Biochemist: The target is a DUF2442 domain-containing protein from Sphingomonas, possibly just one domain of it: MLALEIIGEHEIYVWHVDGVAGRVKFEDGFFHGVFAHLKDSALFDEVDVVCGAVAWPGELDIAPDAMHDELAAHGEWILN

The starting binder is a nanobody: QVQLQESGGGLVQAGGSLRLSCAASGILYSPQSVAWYRQTPGKQRERIAIIVIPDETVYVDSVKGRFTISRDDAKNTMYLQMNSLIPEDTAVYYCNLRDLDSDGFDKFWGRGTQVTVSS

Folding the sequences together gives this model.
Amino acid sequence: MLALEIIGEHEIYVWHVDGVAGRVKFEDGFFHGVFAHLKDSALFDEVDVVCGAVAWPGELDIAPDAMHDELAAHGEWILN
Amino acid sequence: QVQLQESGGGLVQAGGSLRLSCAASGILYSPQSVAWYRQTPGKQRERIAIIVIPDETVYVDSVKGRFTISRDDAKNTMYLQMNSLIPEDTAVYYCNLRDLDSDGFDKFWGRGTQVTVSS
Repeated sequence: MLALEIIGEHEIYVWHVDGVAGRVKFEDGFFHGVFAHLKDSALFDEVDVVCGAVAWPGELDIAPDAMHDELAAHGEWILN
Repeated sequence: QVQLQESGGGLVQAGGSLRLSCAASGILYSPQSVAWYRQTPGKQRERIAIIVIPDETVYVDSVKGRFTISRDDAKNTMYLQMNSLIPEDTAVYYCNLRDLDSDGFDKFWGRGTQVTVSS
């Protein structure tokens, strides 16, 4: 289970109940294909936790195991 | 059980200042964030300032430079200093705290305090 807060433009902070936590920054290279519209911060900021994943309206999400593993390994995750 | 109580709201003329306080009572295990939200009728509650503990502070653009969030850990109290108030700041202001224990995350909300800015 996780929680998130928006901490900047295209940037969130994510917590897991096991203590794994950190910043996640979404850079310009992320915003392509089905994610292209999320470059608009008004749409990006609709991010929430849905079924244990970082997700947006339209059934868009980031794989929760990938989120956890990247934060556990590196303390942050830069998606580009 | 953790309870949050806001104080310091009221009526103020445009250009004035108010300081909101939010006292937490009860047992906190691992506080993760403290925040202020505001809500106008017919709109969703908006987060306007947050501290991601220990020290990452974020404001929405509409209050940046005018509002300052702070906390006093010894008193389990957070504050919102509100300067250069404008009528658009009129809202109910809520404090929020996120705490983590072995069972998960808990969110706590205050009851809210009204701020009214007259022109």

Where do they meet?

Structural biologist: Mostly on target strands, at L2 through I7, Y13, W15, H16 and R23, with M1 and V17 in loops. All structures and outcomes here are computed, not measured. Numbering runs sequentially along each chain, without an antibody scheme.

The binder's Q32, S33, V52, R98 and F105 surround target W15. Its R47 and R98 form salt bridges with target E5, and its E56 forms one with target R23.

Biochemist: After R98Y/L100F in the binder's CDR3, how well does it bind?

Structural biologist: Probably far less well than before. R98 paired with target E5 and lay against W15, while L100 touched target V17. The variant cannot be placed reliably, so its contacts are unknown. Lost charge or added bulk could be responsible. The starting design remains the reference, our best so far.

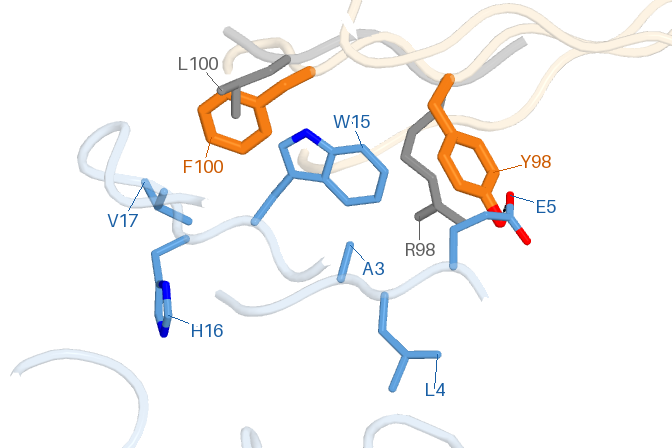
R98Y/L100F near target E5, W15 and V17, with old side chains gray, new ones orange and target residues blue. Throughout, dashed lines are the polar contacts of just the one model drawn; the text follows the consensus of the predictions, so the two can differ.

Biochemist: Which direction does binding move with I50L in CDR2?

Structural biologist: Upward, in the prediction. Both side chains rest against target E5, so the contacts alone don't explain the gain. Leucine branches farther from the backbone and may fit this spot more comfortably. I50L enters the reference.

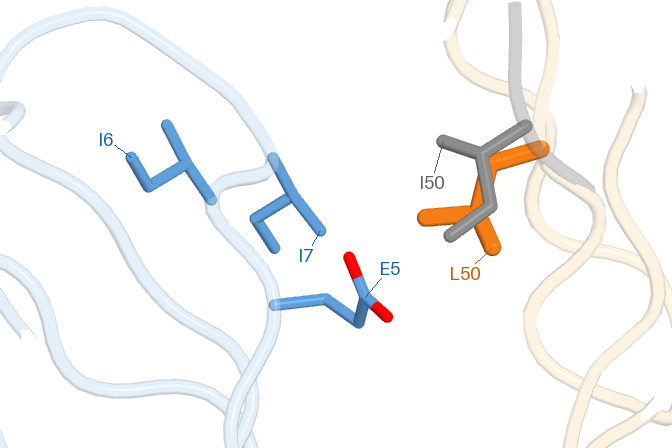
I50L beside target E5, I6 and I7.

Biochemist: Briefly, R98F/K107R in CDR3 and binding?

Structural biologist: The pair is predicted to improve it. R98 touched target A3 and paired with E5; F98 gives up that salt bridge and contacts A3 and W15. Meanwhile, where K107 only grazed target E5, R107 forms a salt bridge. The acid may thus keep a partner while position 98 supplies nonpolar contact, though neither mutation can be credited alone. Both are carried forward.

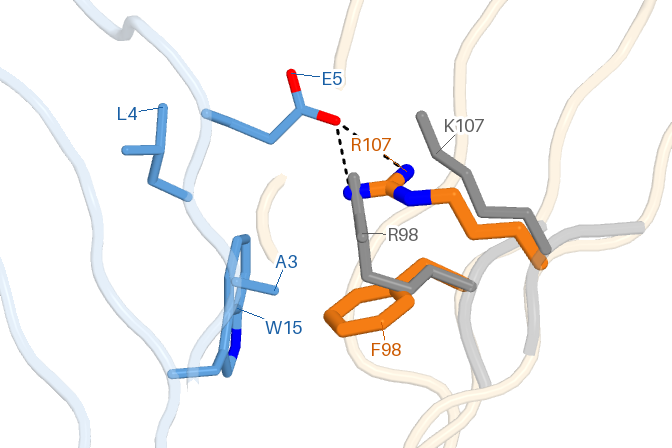
R98F/K107R with target A3, E5 and W15.

Biochemist: Does P54N/D103G/D106S impair binding or help it?

Structural biologist: Predicted binding is impaired. Position 54 in CDR2 and positions 103 and 106 in CDR3 have no lasting hold on the target before or after, so contacts offer no explanation. Removing a proline and adding a glycine might loosen the loops. The reference stays.

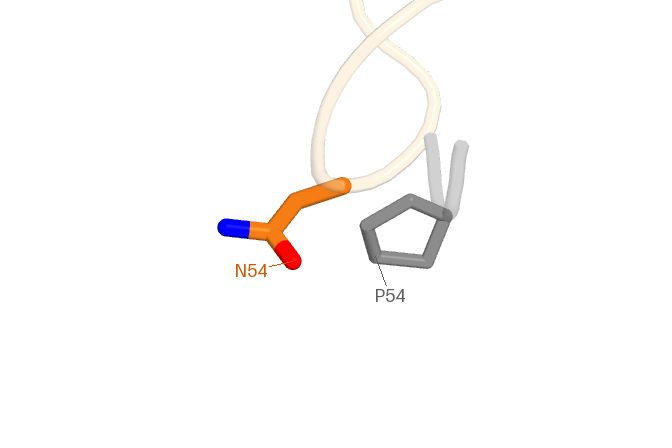
P54N, with no target residue near enough to draw.

Biochemist: How would you categorise V52M in CDR2?

Structural biologist: As strongly affinity-reducing, by prediction. V52 lay against target Y13 and W15. Methionine keeps both and reaches I7 too, but binder S33 loses its contact with W15. The long, flexible chain may disturb its neighbours' fit, so touching more of the target is no guarantee of a gain. Valine stays.

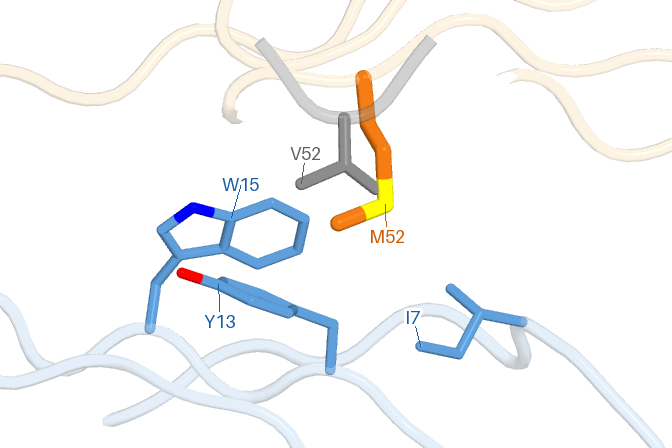
V52M among target I7, Y13 and W15.

Biochemist: After L50I/V52F/P54N, all in CDR2, how well does it bind?

Structural biologist: Probably much less well. F52 touches target Y13 and W15 as valine did, and N54 now brushes Y13. But I50 lets go of target E5, which binder R47 now leans against. In CDR1, Q32 loses its hydrogen bond to target W15 and S33 its contact there. This step undoes the helpful I50L, so the loss cannot be pinned on phenylalanine. Nothing is kept.

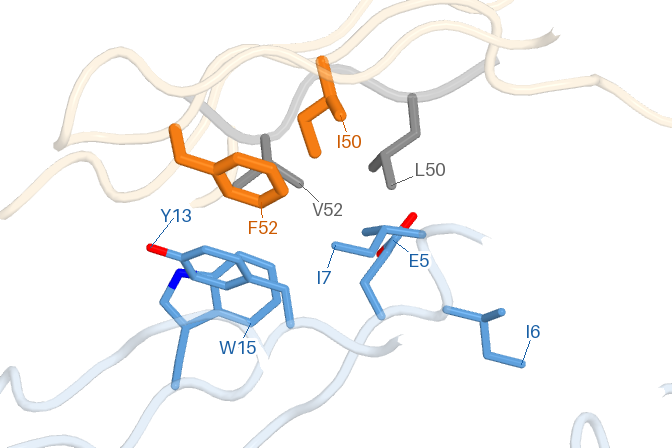
V52F and L50I near target E5, I7, Y13 and W15.

Biochemist: Which way does binding move with E56D in CDR2?

Structural biologist: Nowhere; the prediction stays about flat. In the current reference, E56 only skims target I7, whereas the shorter D56 forms a salt bridge with target R23. Exposed ion pairs often yield little because they compete with water, which may apply here. The reference keeps E56.

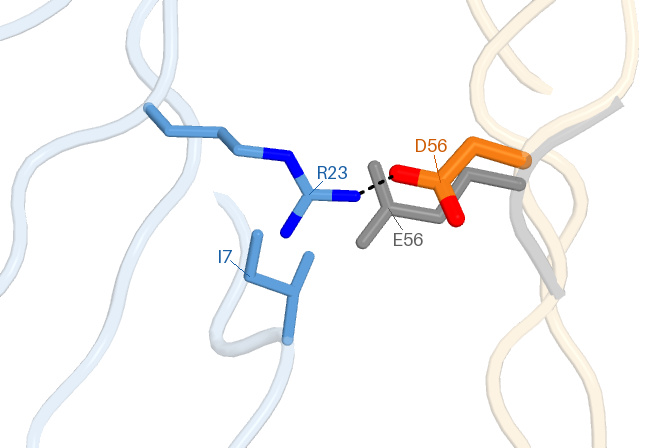
E56D with target I7 and R23.

Biochemist: What about Q32Y/L50M/L100H and binding?

Structural biologist: They impair predicted binding severely, leaving no trustworthy placement. Each CDR has a contact residue replaced: Q32 hydrogen-bonded to target W15 and lay against it, L50 met target E5, and L100 met target V17. Tyrosine is bulkier, methionine more flexible and histidine more polar than what each replaces, and any could matter. The reference is unchanged.

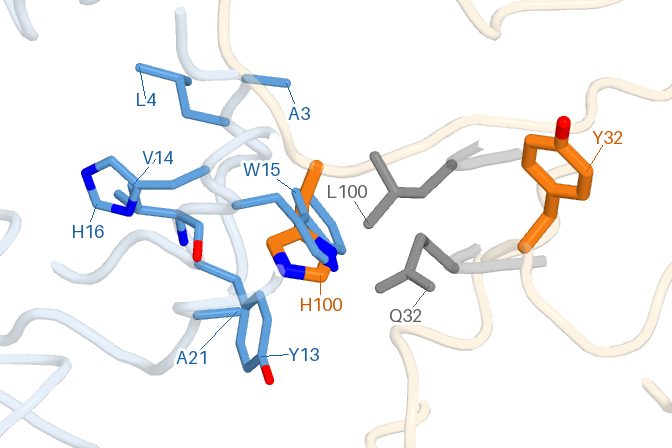
Q32Y and L100H near target A3, Y13, W15 and H16, with the variant laid onto the earlier design's pose.

Biochemist: Does L50V/G104Y/F105W impair or improve binding?

Structural biologist: It is predicted to impair it badly, and the binding arrangement becomes uncertain. In CDR3, F105 was nestled among target M1, L2, A3, W15, H16 and V17, with G104 just grazing V17. Enlarging both may overcrowd that spot, while valine shortens the side chain facing target E5. All three are dropped.

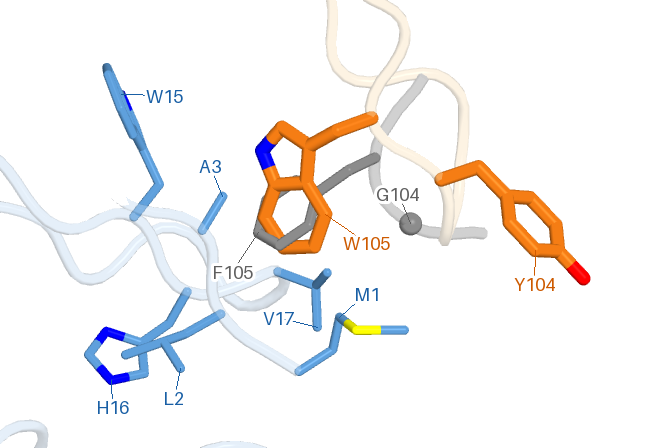
F105W and G104Y near target M1, L2, A3, W15, H16 and V17.

Biochemist: Is V34L in CDR1 affinity-enhancing, affinity-reducing or neutral?

Structural biologist: About neutral, as computed. Neither valine nor leucine engages the target consistently, and the nanobody seems to accommodate the extra carbon. The reference retains V34.

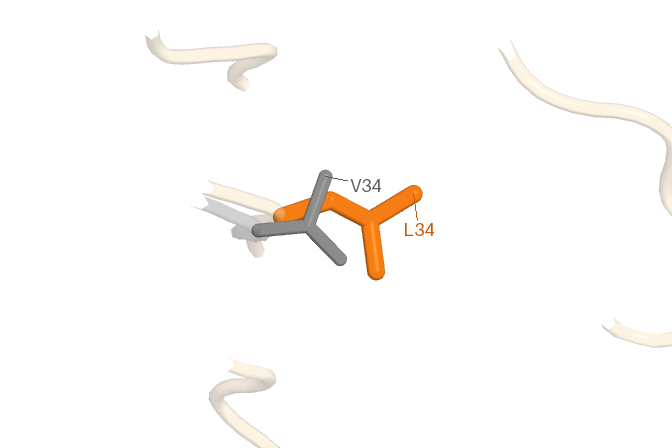
V34L, with no target residue within drawing range.

Biochemist: How well does it bind after V52M/P54N?

Structural biologist: Probably far less well than the reference. M52 keeps valine's contacts with target Y13 and W15, and N54 brushes target R23, which proline did not. Binder S33 again loses W15. This resembles V52M alone, so methionine is the likely cause and P54N offers no rescue. Neither is kept.

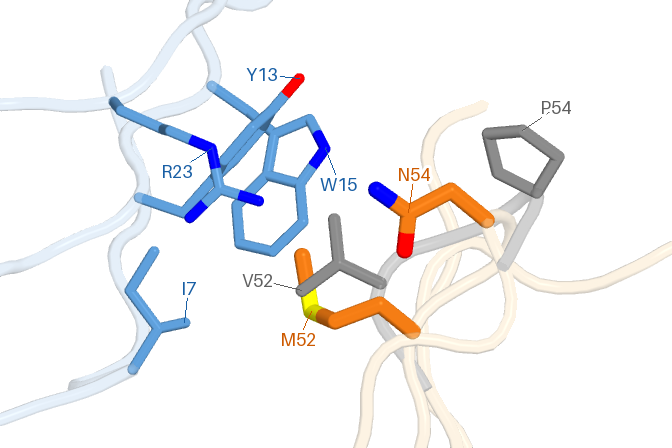
V52M/P54N near target Y13, W15 and R23.

Biochemist: Which direction does binding take with S33I/L100V/R107L?

Structural biologist: Sharply downward in the prediction, with no dependable model of the complex. S33 sat against target W15, where isoleucine may be too large. L100 reached target V17, where valine may fall short. And leucine cannot reproduce R107's salt bridge with target E5. These effects can't be separated, and the reference stands.

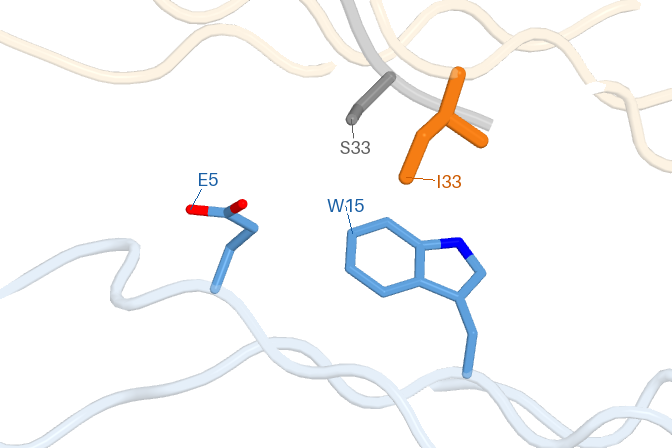
S33I beside target E5 and W15.

Biochemist: Briefly, V52Y/E56I/F105Y and binding?

Structural biologist: A large predicted impairment. Y52 adds target I7 to Y13 and W15, and I56 loses glutamate's faint touch on I7. Y105 abandons the whole target patch that F105 occupied, perhaps because its hydroxyl suits those largely nonpolar surroundings poorly.

The interface shifts as well. Binder S33 now touches and hydrogen-bonds to target E5, Q32 loses its hydrogen bond to target W15, and V58 leaves target I7. We keep the reference.

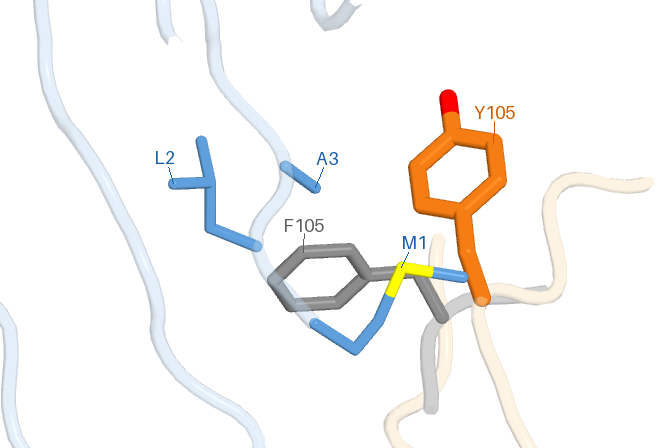
F105Y near target M1, L2 and A3, with the old binder laid onto the new pose.

Biochemist: Does L50P/V52I/L100V impair binding or strengthen it?

Structural biologist: Predicted binding is heavily impaired, and no convincing placement emerges. The original residues met target E5, the Y13 and W15 rings, and V17, respectively. Proline removes a backbone hydrogen-bond donor and could distort the strand leading into CDR2, although the other two mutations may contribute. None is carried forward.

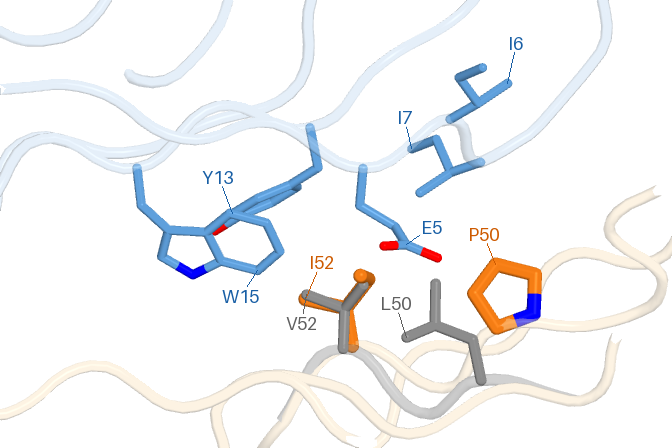
V52I and L50P near target E5, I7, Y13 and W15.

Biochemist: How would you categorise V52F/I53A/F98L?

Structural biologist: As affinity-enhancing, by prediction. F52 keeps target Y13 and W15 and extends to I7 and R23; a flat, rigid ring plausibly suits that aromatic surface. Its neighbour at 53 stays clear of the target as either residue. L98 preserves phenylalanine's contacts with target A3 and W15. Elsewhere, binder R107 gains a hydrogen bond to the backbone of target L4, and F105 loses target M1.

Unlike the earlier V52F variant, this one retains L50 and P54, so context seems to matter. No single mutation can claim the gain, and all three enter the reference.

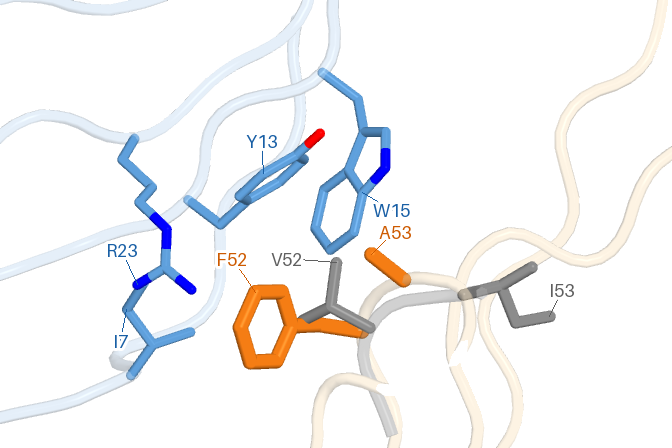
V52F and I53A with target I7, Y13, W15 and R23.

Biochemist: After F52W/F105Y, how well does it bind?

Structural biologist: Probably less well than the new reference. W52 holds target I7, Y13 and W15 but loses R23. Of F105's partners, Y105 keeps only target A3, turning instead to V49 and a hydrogen bond with D48.

Binder L98 picks up target E5, and L100 picks up target L2 and A3, while V58 loses target I7 and R107 its bond to target L4. The larger side chains seem to push the binder into a poorer fit. Both phenylalanines stay.

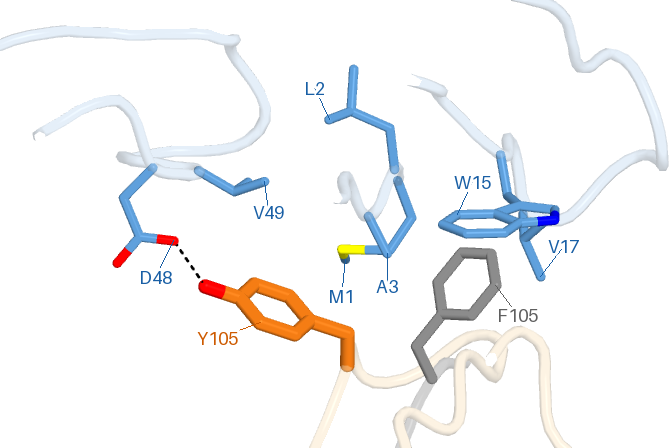
F105Y with target A3, W15, V17, D48 and V49.

Biochemist: Where does binding go with L98V/R107K?

Structural biologist: Downward, as modelled. L98 touched target A3 and W15, while R107 bound both target E5 and the L4 backbone. Neither replacement keeps a stable contact. Valine is probably too short, and lysine, despite its charge, lacks arginine's broad hydrogen-bonding head. The reference holds.

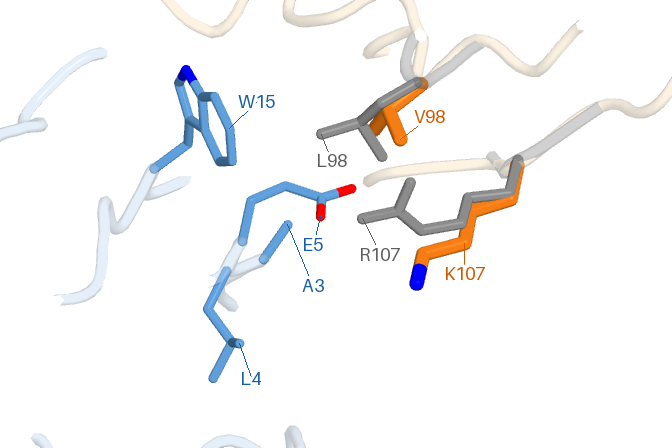
L98V/R107K near target A3, L4, E5 and W15.

Biochemist: And L50I/L98F/R107Y, for binding?

Structural biologist: They greatly impair it in the prediction. I50 still meets target E5, and F98 still meets target A3 and W15. But Y107 merely brushes A3, giving up arginine's salt bridge and backbone hydrogen bond. Binder F52 also loses target R23, while A53 gains target Y13 and F105 regains target M1.

F98 was part of an earlier improvement, so I would suspect the lost arginine and the return to I50. Nothing is kept.

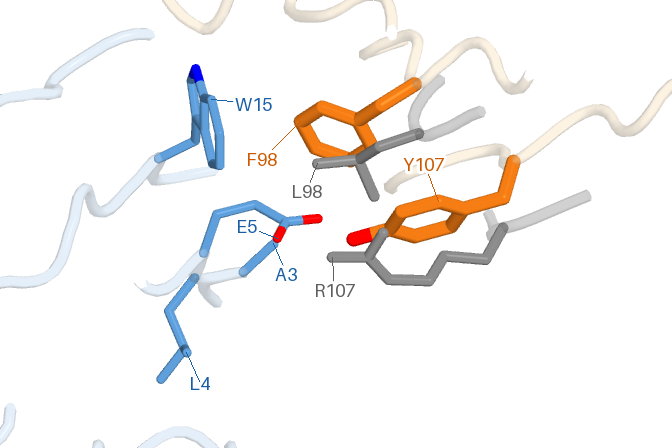
L98F and R107Y near target A3, L4, E5 and W15.

Biochemist: Does L50I/E56D/D101A impair or aid binding?

Structural biologist: Predicted binding is greatly impaired. I50 has only a glancing contact with target E5. E56 pairs with target R23 in this reference, and D56 does likewise. Position 101 in CDR3 stays off the target either way.

New hydrogen bonds link binder Y37 to target E5 and the binder's T57 backbone to target R23. However, F52 loses target R23, L98 loses target A3, and R107 loses the target L4 backbone. E56D alone was about neutral earlier, making L50I a suspect, though D101A isn't cleared. The reference stays.

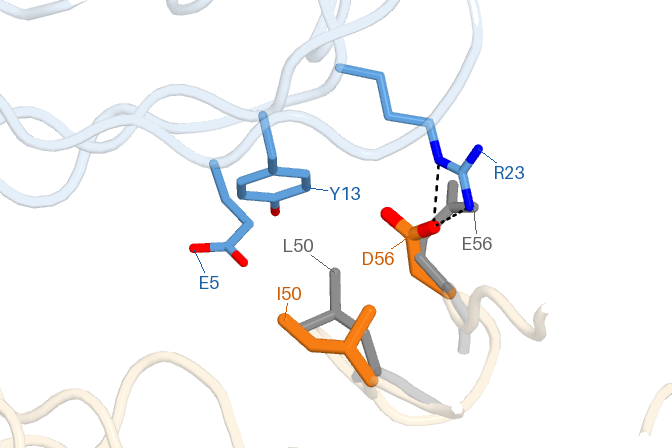
L50I and E56D near target E5, Y13 and R23, with the old binder laid onto the new pose.

Biochemist: Which design comes out best overall?

Structural biologist: The reference carrying I50L/V52F/I53A/R98L/K107R. It is predicted to bind far better than the start, with a confidently modelled interface.

Its sequence is: QVQLQESGGGLVQAGGSLRLSCAASGILYSPQSVAWYRQTPGKQRERIALIFAPDETVYVDSVKGRFTISRDDAKNTMYLQMNSLIPEDTAVYYCNLLDLDSDGFDRFWGRGTQVTVSS

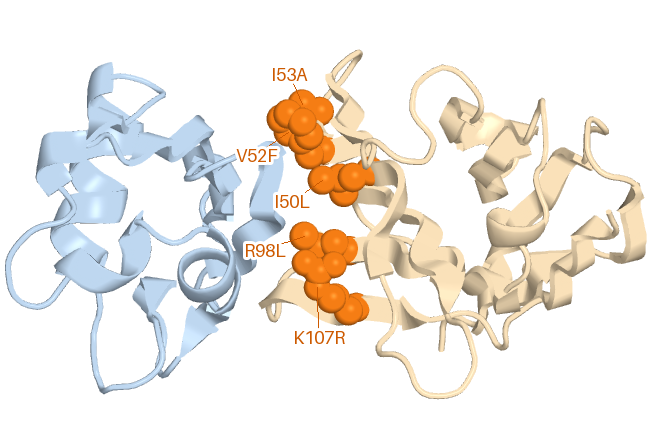
The whole final complex, with the target pale blue, the binder pale orange and side chains that differ from the start as orange spheres.

Biochemist: So what does this target want from a binder?

Structural biologist: The predictions favor a closely fitted, mostly nonpolar surround for target W15. In the binder, that means phenylalanine at 52, also spanning target I7, Y13 and R23; leucine or phenylalanine at 98, reaching target A3; and phenylalanine at 105, against target L2, A3, H16 and V17. Q32 and the small S33 complete the surround, with L100 on target V17 and V58 on target I7.

At target E5, they favor leucine at binder position 50, the one gain traced to a single mutation. Arginines at 47 and 107 pair with E5 and also bond to the target backbone, at I6 and L4 respectively. Either acid at binder position 56 can pair with target R23.

They argue against methionine at 52 and isoleucine at 50. With less certainty, because these mutations came in groups, they also disfavor tyrosine or tryptophan at 52 or 105, valine at 98, and replacing P54, L100 or R107.